Changing a nanobody against a Bacillaceae adenylyltransferase/cytidyltransferase family protein

Target sequence: MNKIKTISQLKYIAEKEREKKHKIVLCHGCFDLLHIGHLRHLKAAKKFGDILIVTITKDEFVNKGKGRPAFTEKYRTEMLASLEIVDYVGINEWPSAVNSLYDIRPDYFVKGSDYRNRGEYTNPNIYKEEEVCANIGTIIKYTDELTSSSTKLINEYFTLQEI

Starting nanobody (VHH) sequence: QLQLVESGGGLVQPGGSLRLSCEASGFISGIGSVGWYRQAPGKQRELVAFITSRGRTLYADSVKGRFTISRDNAKNTVYLQMNSLRPEDTAIYYCAALALRDGPYRDYWGKGTPVTVSS

Folding the sequences together gives this model.
Amino acid sequence: MNKIKTISQLKYIAEKEREKKHKIVLCHGCFDLLHIGHLRHLKAAKKFGDILIVTITKDEFVNKGKGRPAFTEKYRTEMLASLEIVDYVGINEWPSAVNSLYDIRPDYFVKGSDYRNRGEYTNPNIYKEEEVCANIGTIIKYTDELTSSSTKLINEYFTLQEI
Amino acid sequence: QLQLVESGGGLVQPGGSLRLSCEASGFISGIGSVGWYRQAPGKQRELVAFITSRGRTLYADSVKGRFTISRDNAKNTVYLQMNSLRPEDTAIYYCAALALRDGPYRDYWGKGTPVTVSS
């Protein structure tokens, strides 16, 4: 699929989309074990702009224990690229989104609400991303949709039906 | 060119105190957040304390209540006050700063200052 791009290609695409006066939205995350909460989050994020770019955490930077991620970065990008609402997908090549933010320069950087809470106590990368956004003029937004916690969504939906 | 120089390390007895300094020099307009990290032999580098450009702080659980990070933007210096030192605080301490002006954005690291806590 033509939607999967390198960070360098995403930089070029973003420059061209800005020339068309399009608003660019960036979402970043692991997106392992893709579920309805991810989809609702991305759908809400797309409403902020015209072009939705999603970058995923590279396999070596996923810090979720042995045996995670369940899907490789290749498979996670393929799954996201198959979503109609996602315009482009890339692999974030660094431990934080700082350089992807610098290269893409989105109008909006959109995060899920539980990601905010989970990262803000011990993860300096979240503060670095906030400082970069302020410096480049990117507006950070949070979705109010269904929580992004895989555990909470799986427990709620797996007691009723399987997806 | 941004350079970071740590100082203030050394040998100290348990219960003692040290004050580490991280001084940034060169063209530093746009210095953002700064962190102190440490690495003991055979272990991974870990975050000790972190301070944003606006003064928000966070600390590793192992040092809360004993260590204090602060910054003096006029001197382009970040301090780590280390009190009630324990043998497990023995490590090489590194400062790292996010440069916000000279893209691509990256962390700049000092060379480290050793701290030994030994009776």

Residues are numbered sequentially along each chain, not by an antibody scheme. The site on the target is largely helical, with nonpolar surface from V98, Y102, P124, Y127 and V132, charges at K128, E130 and E131, and amides at N99 and N135. In the starting nanobody, CDR1 reaches target E131, CDR2 gathers around target Y127, and CDR3 extends across target K128, V132 and Y102. Every structure and outcome here is computed, and none comes from a binding experiment.

Round 1. T52E replaces a CDR2 threonine that rests against target Y127. What verdict describes the expected consequence for binding? Prediction: Decline. E52 loses the ring contact and sits near target E130, so repulsion between the two acids is a likely cause. Binder D107 gains packing against target K128, but the starting design stays ahead.

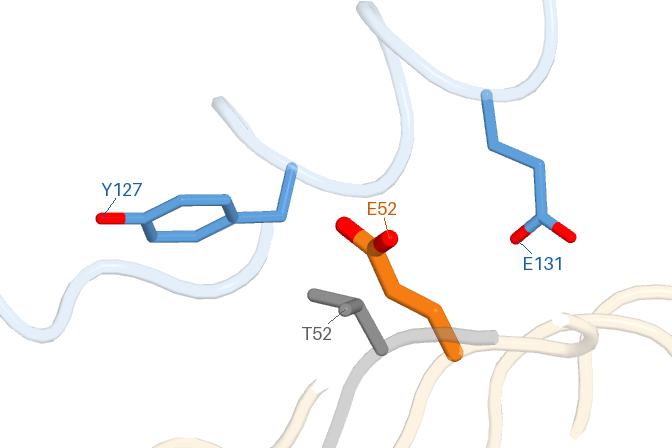
T52E is shown with the old side chain in gray, the new one in orange, and target Y127 and E131 in blue. Throughout, dashed lines are the polar contacts of just the one model drawn; the text counts only contacts that most of the models share.

Round 2. S53D changes a CDR2 serine that hydrogen-bonds to target E131. Y105M changes a CDR3 tyrosine that lies against target V98, Y102 and V132 and makes a backbone hydrogen bond to N99. Does this pair gain affinity? Prediction: No, modelled affinity falls sharply, and no reliable binding pose emerges. An aspartate facing target E131 could be repelled, though its effect cannot be separated from the loss of the tyrosine.

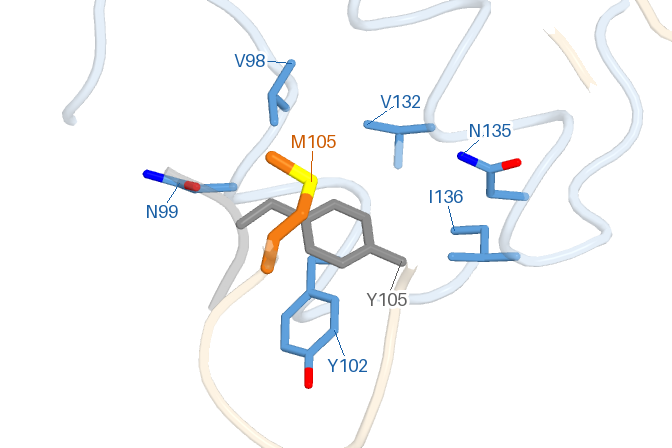
Y105M is shown with target V98, N99, Y102 and V132.

Round 3. In CDR3, L100W replaces a leucine with a backbone hydrogen bond to target N135, while Y105F removes the hydroxyl from the tyrosine beside target V98, N99, Y102 and V132. Does this weaken or strengthen the association? Prediction: It weakens the computed association. W100 finds no lasting contact, and F105 touches target V132 and N135 but leaves V98, N99 and Y102. Binder L98 adds a contact with target E131. The loop appears to sit less well, and either change could be responsible.

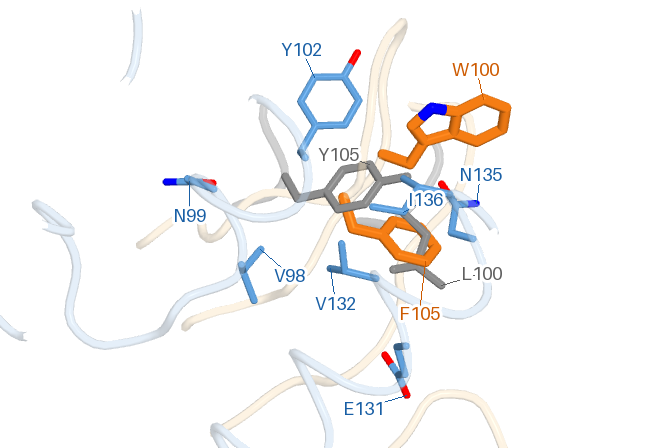
Y105F and L100W are shown with target V98, Y102, V132 and N135.

Round 4. S33H alters a CDR1 serine hydrogen-bonded to target E131, T52Y the threonine against target Y127, and P104Y a CDR3 proline against target Y102. How does this variant compare with the starting design in affinity? Prediction: It is expected to fall far short, and the nanobody cannot be placed with confidence. Three larger side chains may crowd the interface, but none is tested alone.

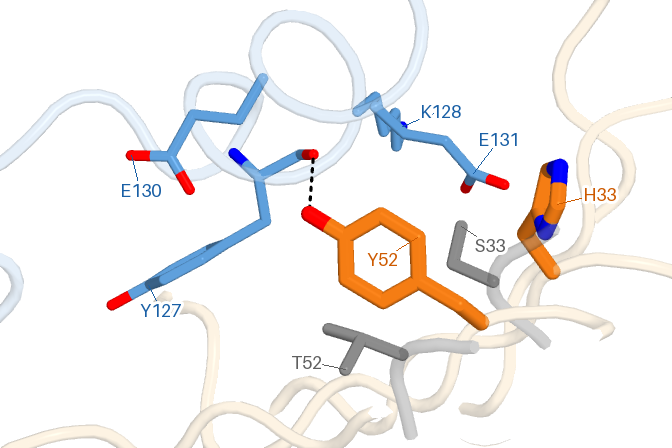
T52Y and S33H are shown with target Y127, K128, E130 and E131.

Round 5. G32L adds a side chain where a CDR1 glycine only grazes target E131, and L100N replaces the leucine with the backbone bond to target N135. What is the modelled effect on binding? Prediction: Improvement. L32 nestles among target V98, K128, E131 and V132, and N100 hydrogen-bonds to target Y102. Binder S33 loses its backbone bond to target E131, and binder T52 leaves target Y127. Newly buried nonpolar surface and the new hydrogen bond plausibly outweigh those losses, in unknown proportions. Both changes are carried forward.

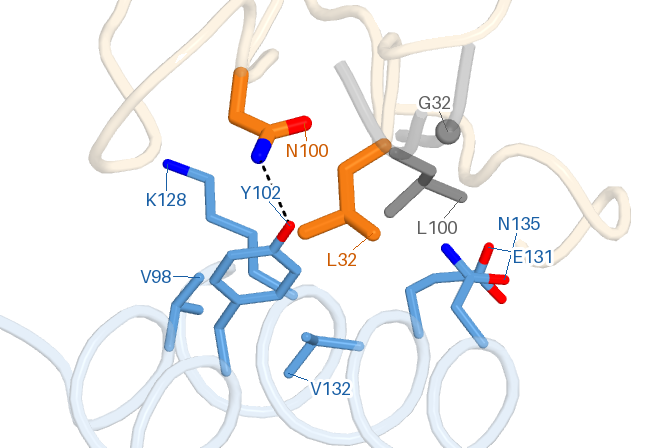
G32L and L100N are shown with target V98, Y102, K128, E131, V132 and N135.

Round 6. F50E puts an acid in place of a CDR2 ring that contacts target P124, Y127 and K128. Is this a gain-of-affinity change? Prediction: No, computed affinity drops below that of the round 5 design. E50 forms a salt bridge with target K128 but gives up the ring's packing. A charge pair must compete with water, and this one probably cannot repay the lost nonpolar contact.

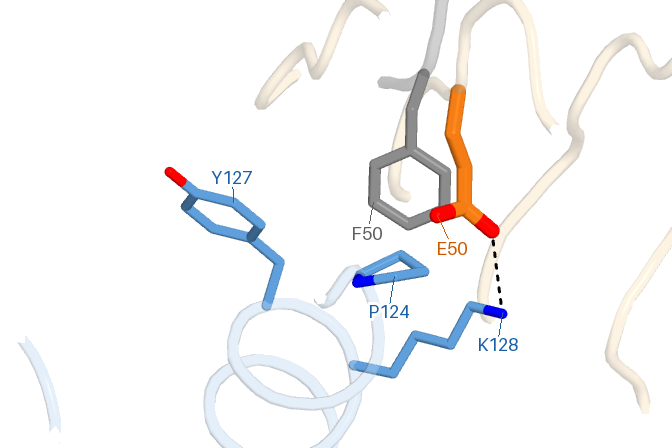
F50E is shown with target P124, Y127 and K128.

Round 7. T52I replaces a threonine that now touches and hydrogen-bonds to target E131. L58I reshapes a CDR2 leucine lying on target T122, P124 and Y127, and P104I replaces a proline that now just brushes target N99. Do they weaken or strengthen the association? Prediction: They greatly weaken it in the model, leaving no dependable pose. Isoleucine lacks the threonine's hydroxyl and branches closer to the backbone than leucine, while removing proline frees the loop. Any of these could contribute.

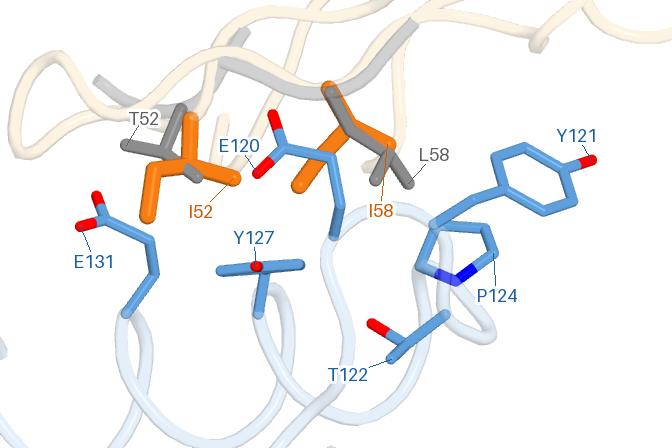
L58I and T52I are laid onto the earlier design's pose, with target T122, P124, Y127 and E131.

Round 8. L32E changes the leucine among target V98, K128, E131 and V132, and S33E a serine now in faint contact with target K128. Y105R changes the tyrosine on target V98, Y102 and V132. How does affinity compare with the best design so far? Prediction: It is computed to be far lower, with no trustworthy placement of the nanobody. Charges at two packing positions, including acid close to target E131, offer a plausible joint explanation.

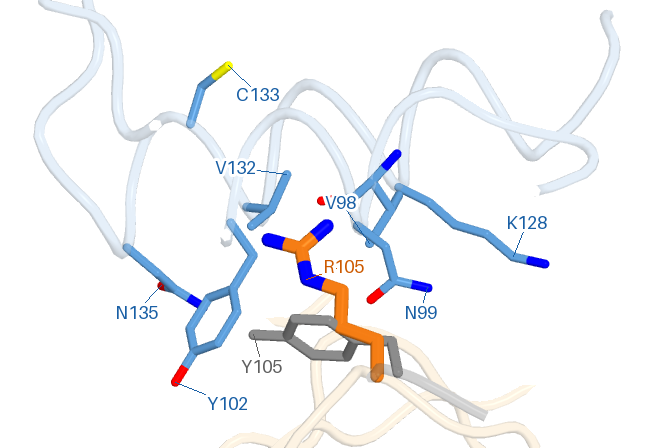
Y105R is laid onto the earlier design's pose, with target V98, N99, Y102 and V132.

Round 9. N100D turns the amide bonded to target Y102 into an acid, and Y105M removes the ring covering target V98, Y102 and V132. Which word sums up the expected effect on binding? Prediction: Decline. The drop is large, and the pose is too uncertain for contacts to be read. A charged aspartate side chain cannot donate a hydrogen bond as asparagine can, which may matter, but the methionine may also contribute.

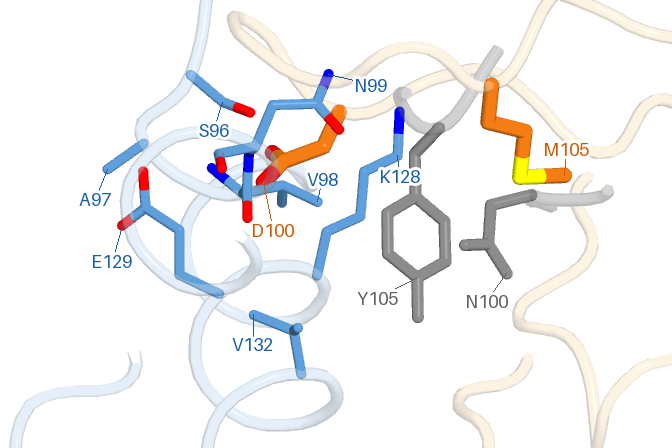
Y105M and N100D are laid onto the earlier design's pose, with target V98, N99, K128 and V132.

Round 10. Y105V, on its own, shortens the residue that contacts target V98, Y102 and V132 and has a backbone bond to N99. Does it raise affinity? Prediction: No, modelled affinity is about unchanged. V105 keeps all of those contacts except target V132, although the nanobody adopts a different pose. The ring therefore seems dispensable, at least in that arrangement. The round 5 design remains the best so far.

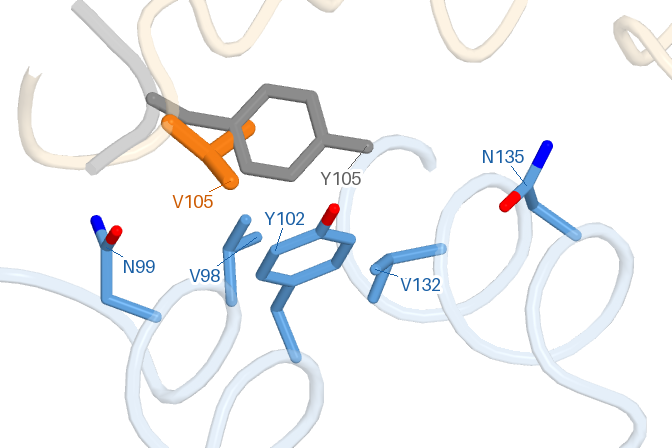
Y105V is shown with target V98, N99, Y102, V132 and N135.

Round 11. N100S shortens the side chain bonded to target Y102, and Y105M again replaces the tyrosine on target V98, Y102 and V132. Is the association weakened or strengthened? Prediction: The modelled association is weakened. S100 hardly reaches target Y102, while M105 keeps target V98, Y102 and the backbone bond to N99. Binder L32 gains contact with target N135, and binder R56 is no longer near the like charge of target R118. Since valine makes the same contacts as this methionine without a penalty, the lost hydrogen bond is a reasonable suspect, though it is not isolated.

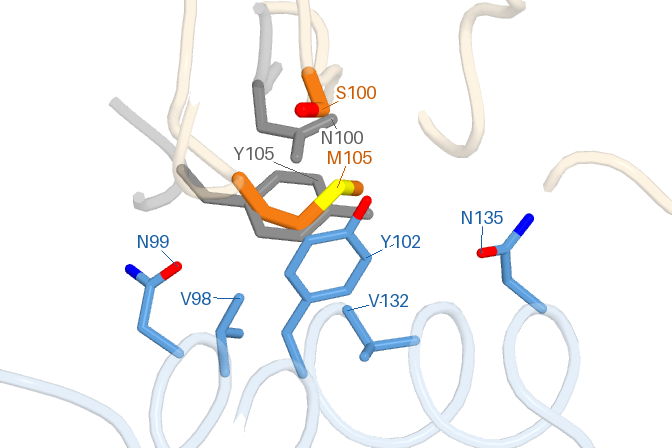
Y105M and N100S are shown with target V98, N99, Y102, V132 and N135.

Round 12. R56W replaces a CDR2 arginine that leans on target Y127, pairs with E130 and lies near R118. N100Y and Y105L replace the hydrogen-bonding and packing partners of target Y102. How does the variant measure up to the best design so far? Prediction: Its expected affinity falls well short, and no convincing complex forms in the model. Losing the salt bridge and adding bulk at binder position 100 could both hurt, but the three changes cannot be disentangled.

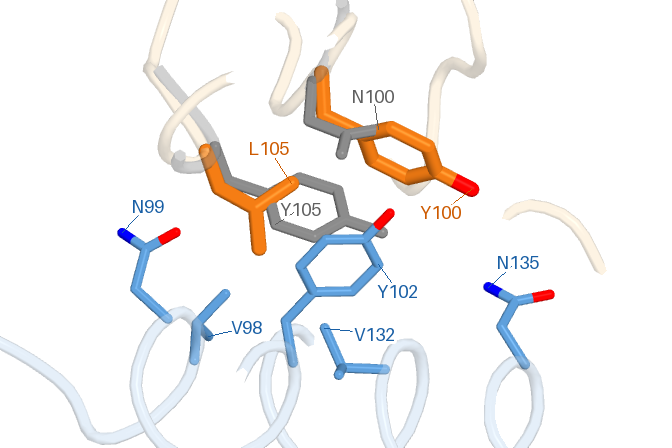
Y105L and N100Y are shown with target V98, N99, Y102, V132 and N135.

Round 13. I28T changes a CDR1 residue with no stable target contact. In CDR3, L98F enlarges a leucine against target V98 and K128, and P104L replaces the proline that skims target N99. What happens to computed binding? Prediction: Improvement. F98 keeps the leucine's partners and adds target V132, L104 settles against target W94 and N99, and binder T52 regains target Y127. T28 still has no steady partner, so fuller CDR3 packing is the likelier explanation, without proof for any single change. All three are carried forward.

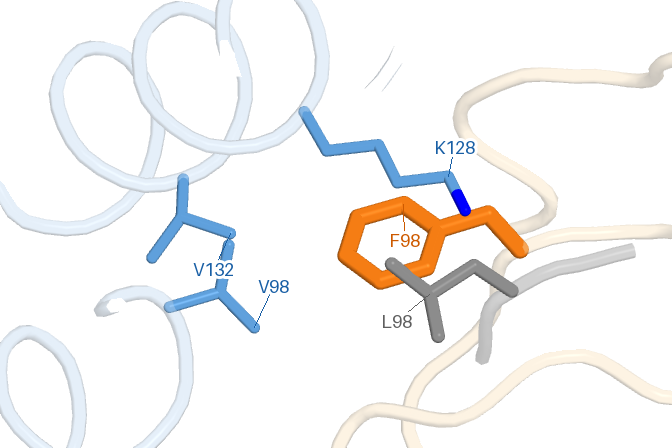
L98F is shown with target V98, K128 and V132.

Round 14. Y59H changes a CDR2 tyrosine in marginal contact with target T122. Is it a gain-of-affinity change? Prediction: Yes, modelled affinity improves on the round 13 design, and the change is kept. H59 makes only a glancing contact with target E120, so the contacts do not explain the gain.

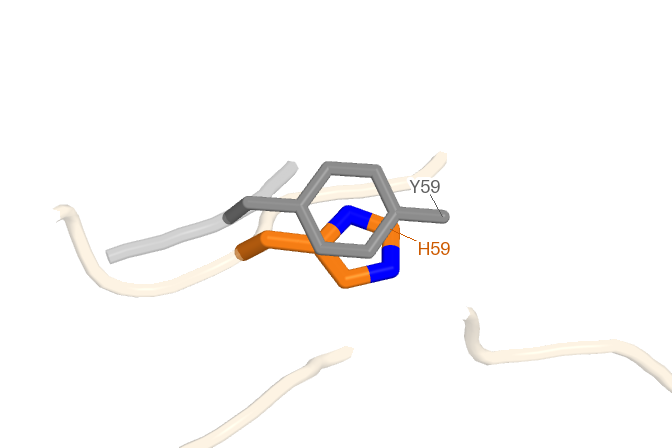
Y59H is shown with no target residue close enough to be drawn.

Round 15. L32A trims the leucine now against target V98, E131 and V132, and S53L replaces a serine hydrogen-bonded to target E131. F98W enlarges the ring now resting on target V98 and K128. Does this variant weaken or strengthen the association? Prediction: It is expected to weaken it severely. A32 loses steady contact, L53 scarcely meets target E131, and binder R54 loses its backbone bond to that glutamate. W98 spreads over target V98, K128, E131 and V132, which apparently does not replace the lost packing and hydrogen bonds.

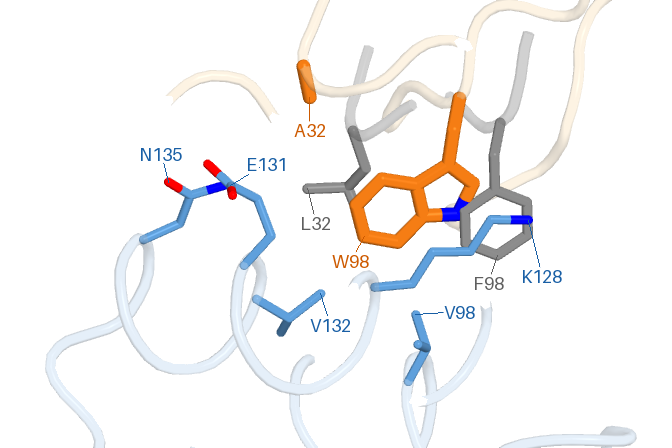
F98W and L32A are shown with target V98, K128, E131, V132 and N135.

Round 16. F98W is now the only change to the round 14 design, at the ring touching target V98 and K128. How do the two designs compare in affinity? Prediction: The variant is computed to fall far short. W98 again adds target E131 and V132, but binder L32 loses both, and binder T52 loses its hydrogen bond to target E131. The larger ring seems to displace its neighbours, showing how one residue can gain contacts while the interface suffers.

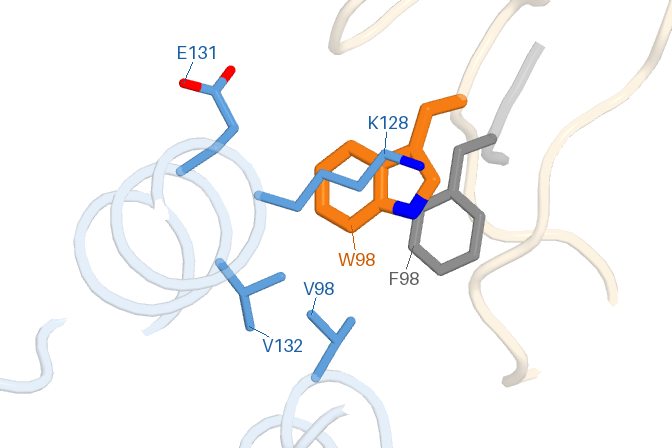
F98W is shown with target V98, K128, E131 and V132.

Round 17. F98Q swaps the ring on target V98 and K128 for an amide, and D107P replaces a CDR3 aspartate now only lightly touching target K128. Does the pair gain affinity? Prediction: No, expected affinity drops steeply, and the binding pose is unresolved. Glutamine may suit the nonpolar surface poorly and proline may distort the loop, but their effects are not separated.

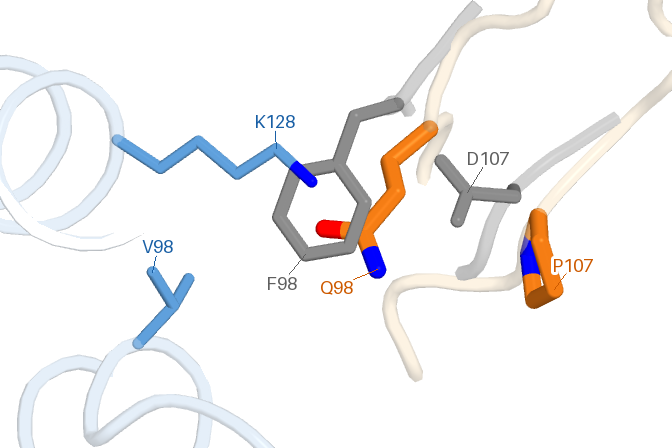
F98Q and D107P are laid onto the earlier design's pose, with target V98 and K128.

The best design overall comes from round 14 and carries I28T, G32L, Y59H, L98F, L100N and P104L. It is predicted to bind far better than the starting nanobody, with a confidently modelled interface.

Final sequence: QLQLVESGGGLVQPGGSLRLSCEASGFTSGILSVGWYRQAPGKQRELVAFITSRGRTLHADSVKGRFTISRDNAKNTVYLQMNSLRPEDTAIYYCAAFANRDGLYRDYWGKGTPVTVSS

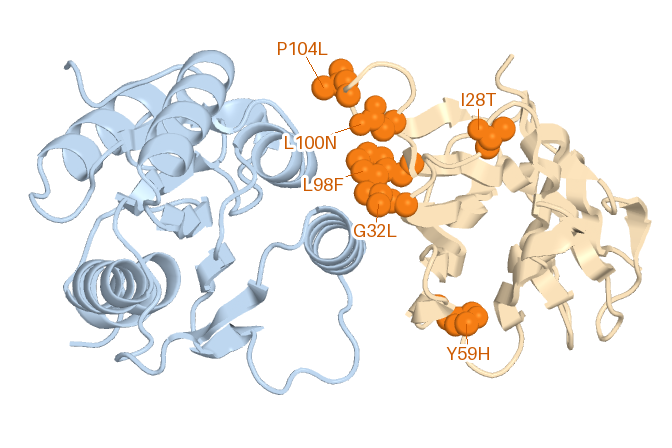
The final complex is shown with the target in pale blue, the binder in pale orange, and side chains that differ from the start as orange spheres.

The predictions favor well-fitted nonpolar side chains around target V98 and V132. Binder L32 and F98 share this surface, with L104 reaching target W94 and N99, although each arrives alongside other changes. Binder Y105 covers target V98, Y102 and V132 and makes a backbone bond to N99, and valine is tolerated there in a different pose. The favored designs have asparagine at binder position 100, and histidine at 59 helps for reasons that remain unclear.

Around target P124 and Y127, the predictions favor keeping the packing of binder L47, F50 and L58. Polar partners serve the target's acids: binder T52, S53 and R54 bond to target E131, with R54 also reaching target N135, while binder R56 pairs with target E130 and binder K64 with target E120.

The clearest things to avoid are an acid at binder position 52 beside target E130, trading the ring at binder position 50 for a salt bridge, and tryptophan at binder position 98. Less directly, the combined changes argue against putting charges at the binder's packing positions or removing its small hydroxyl side chains around target E131.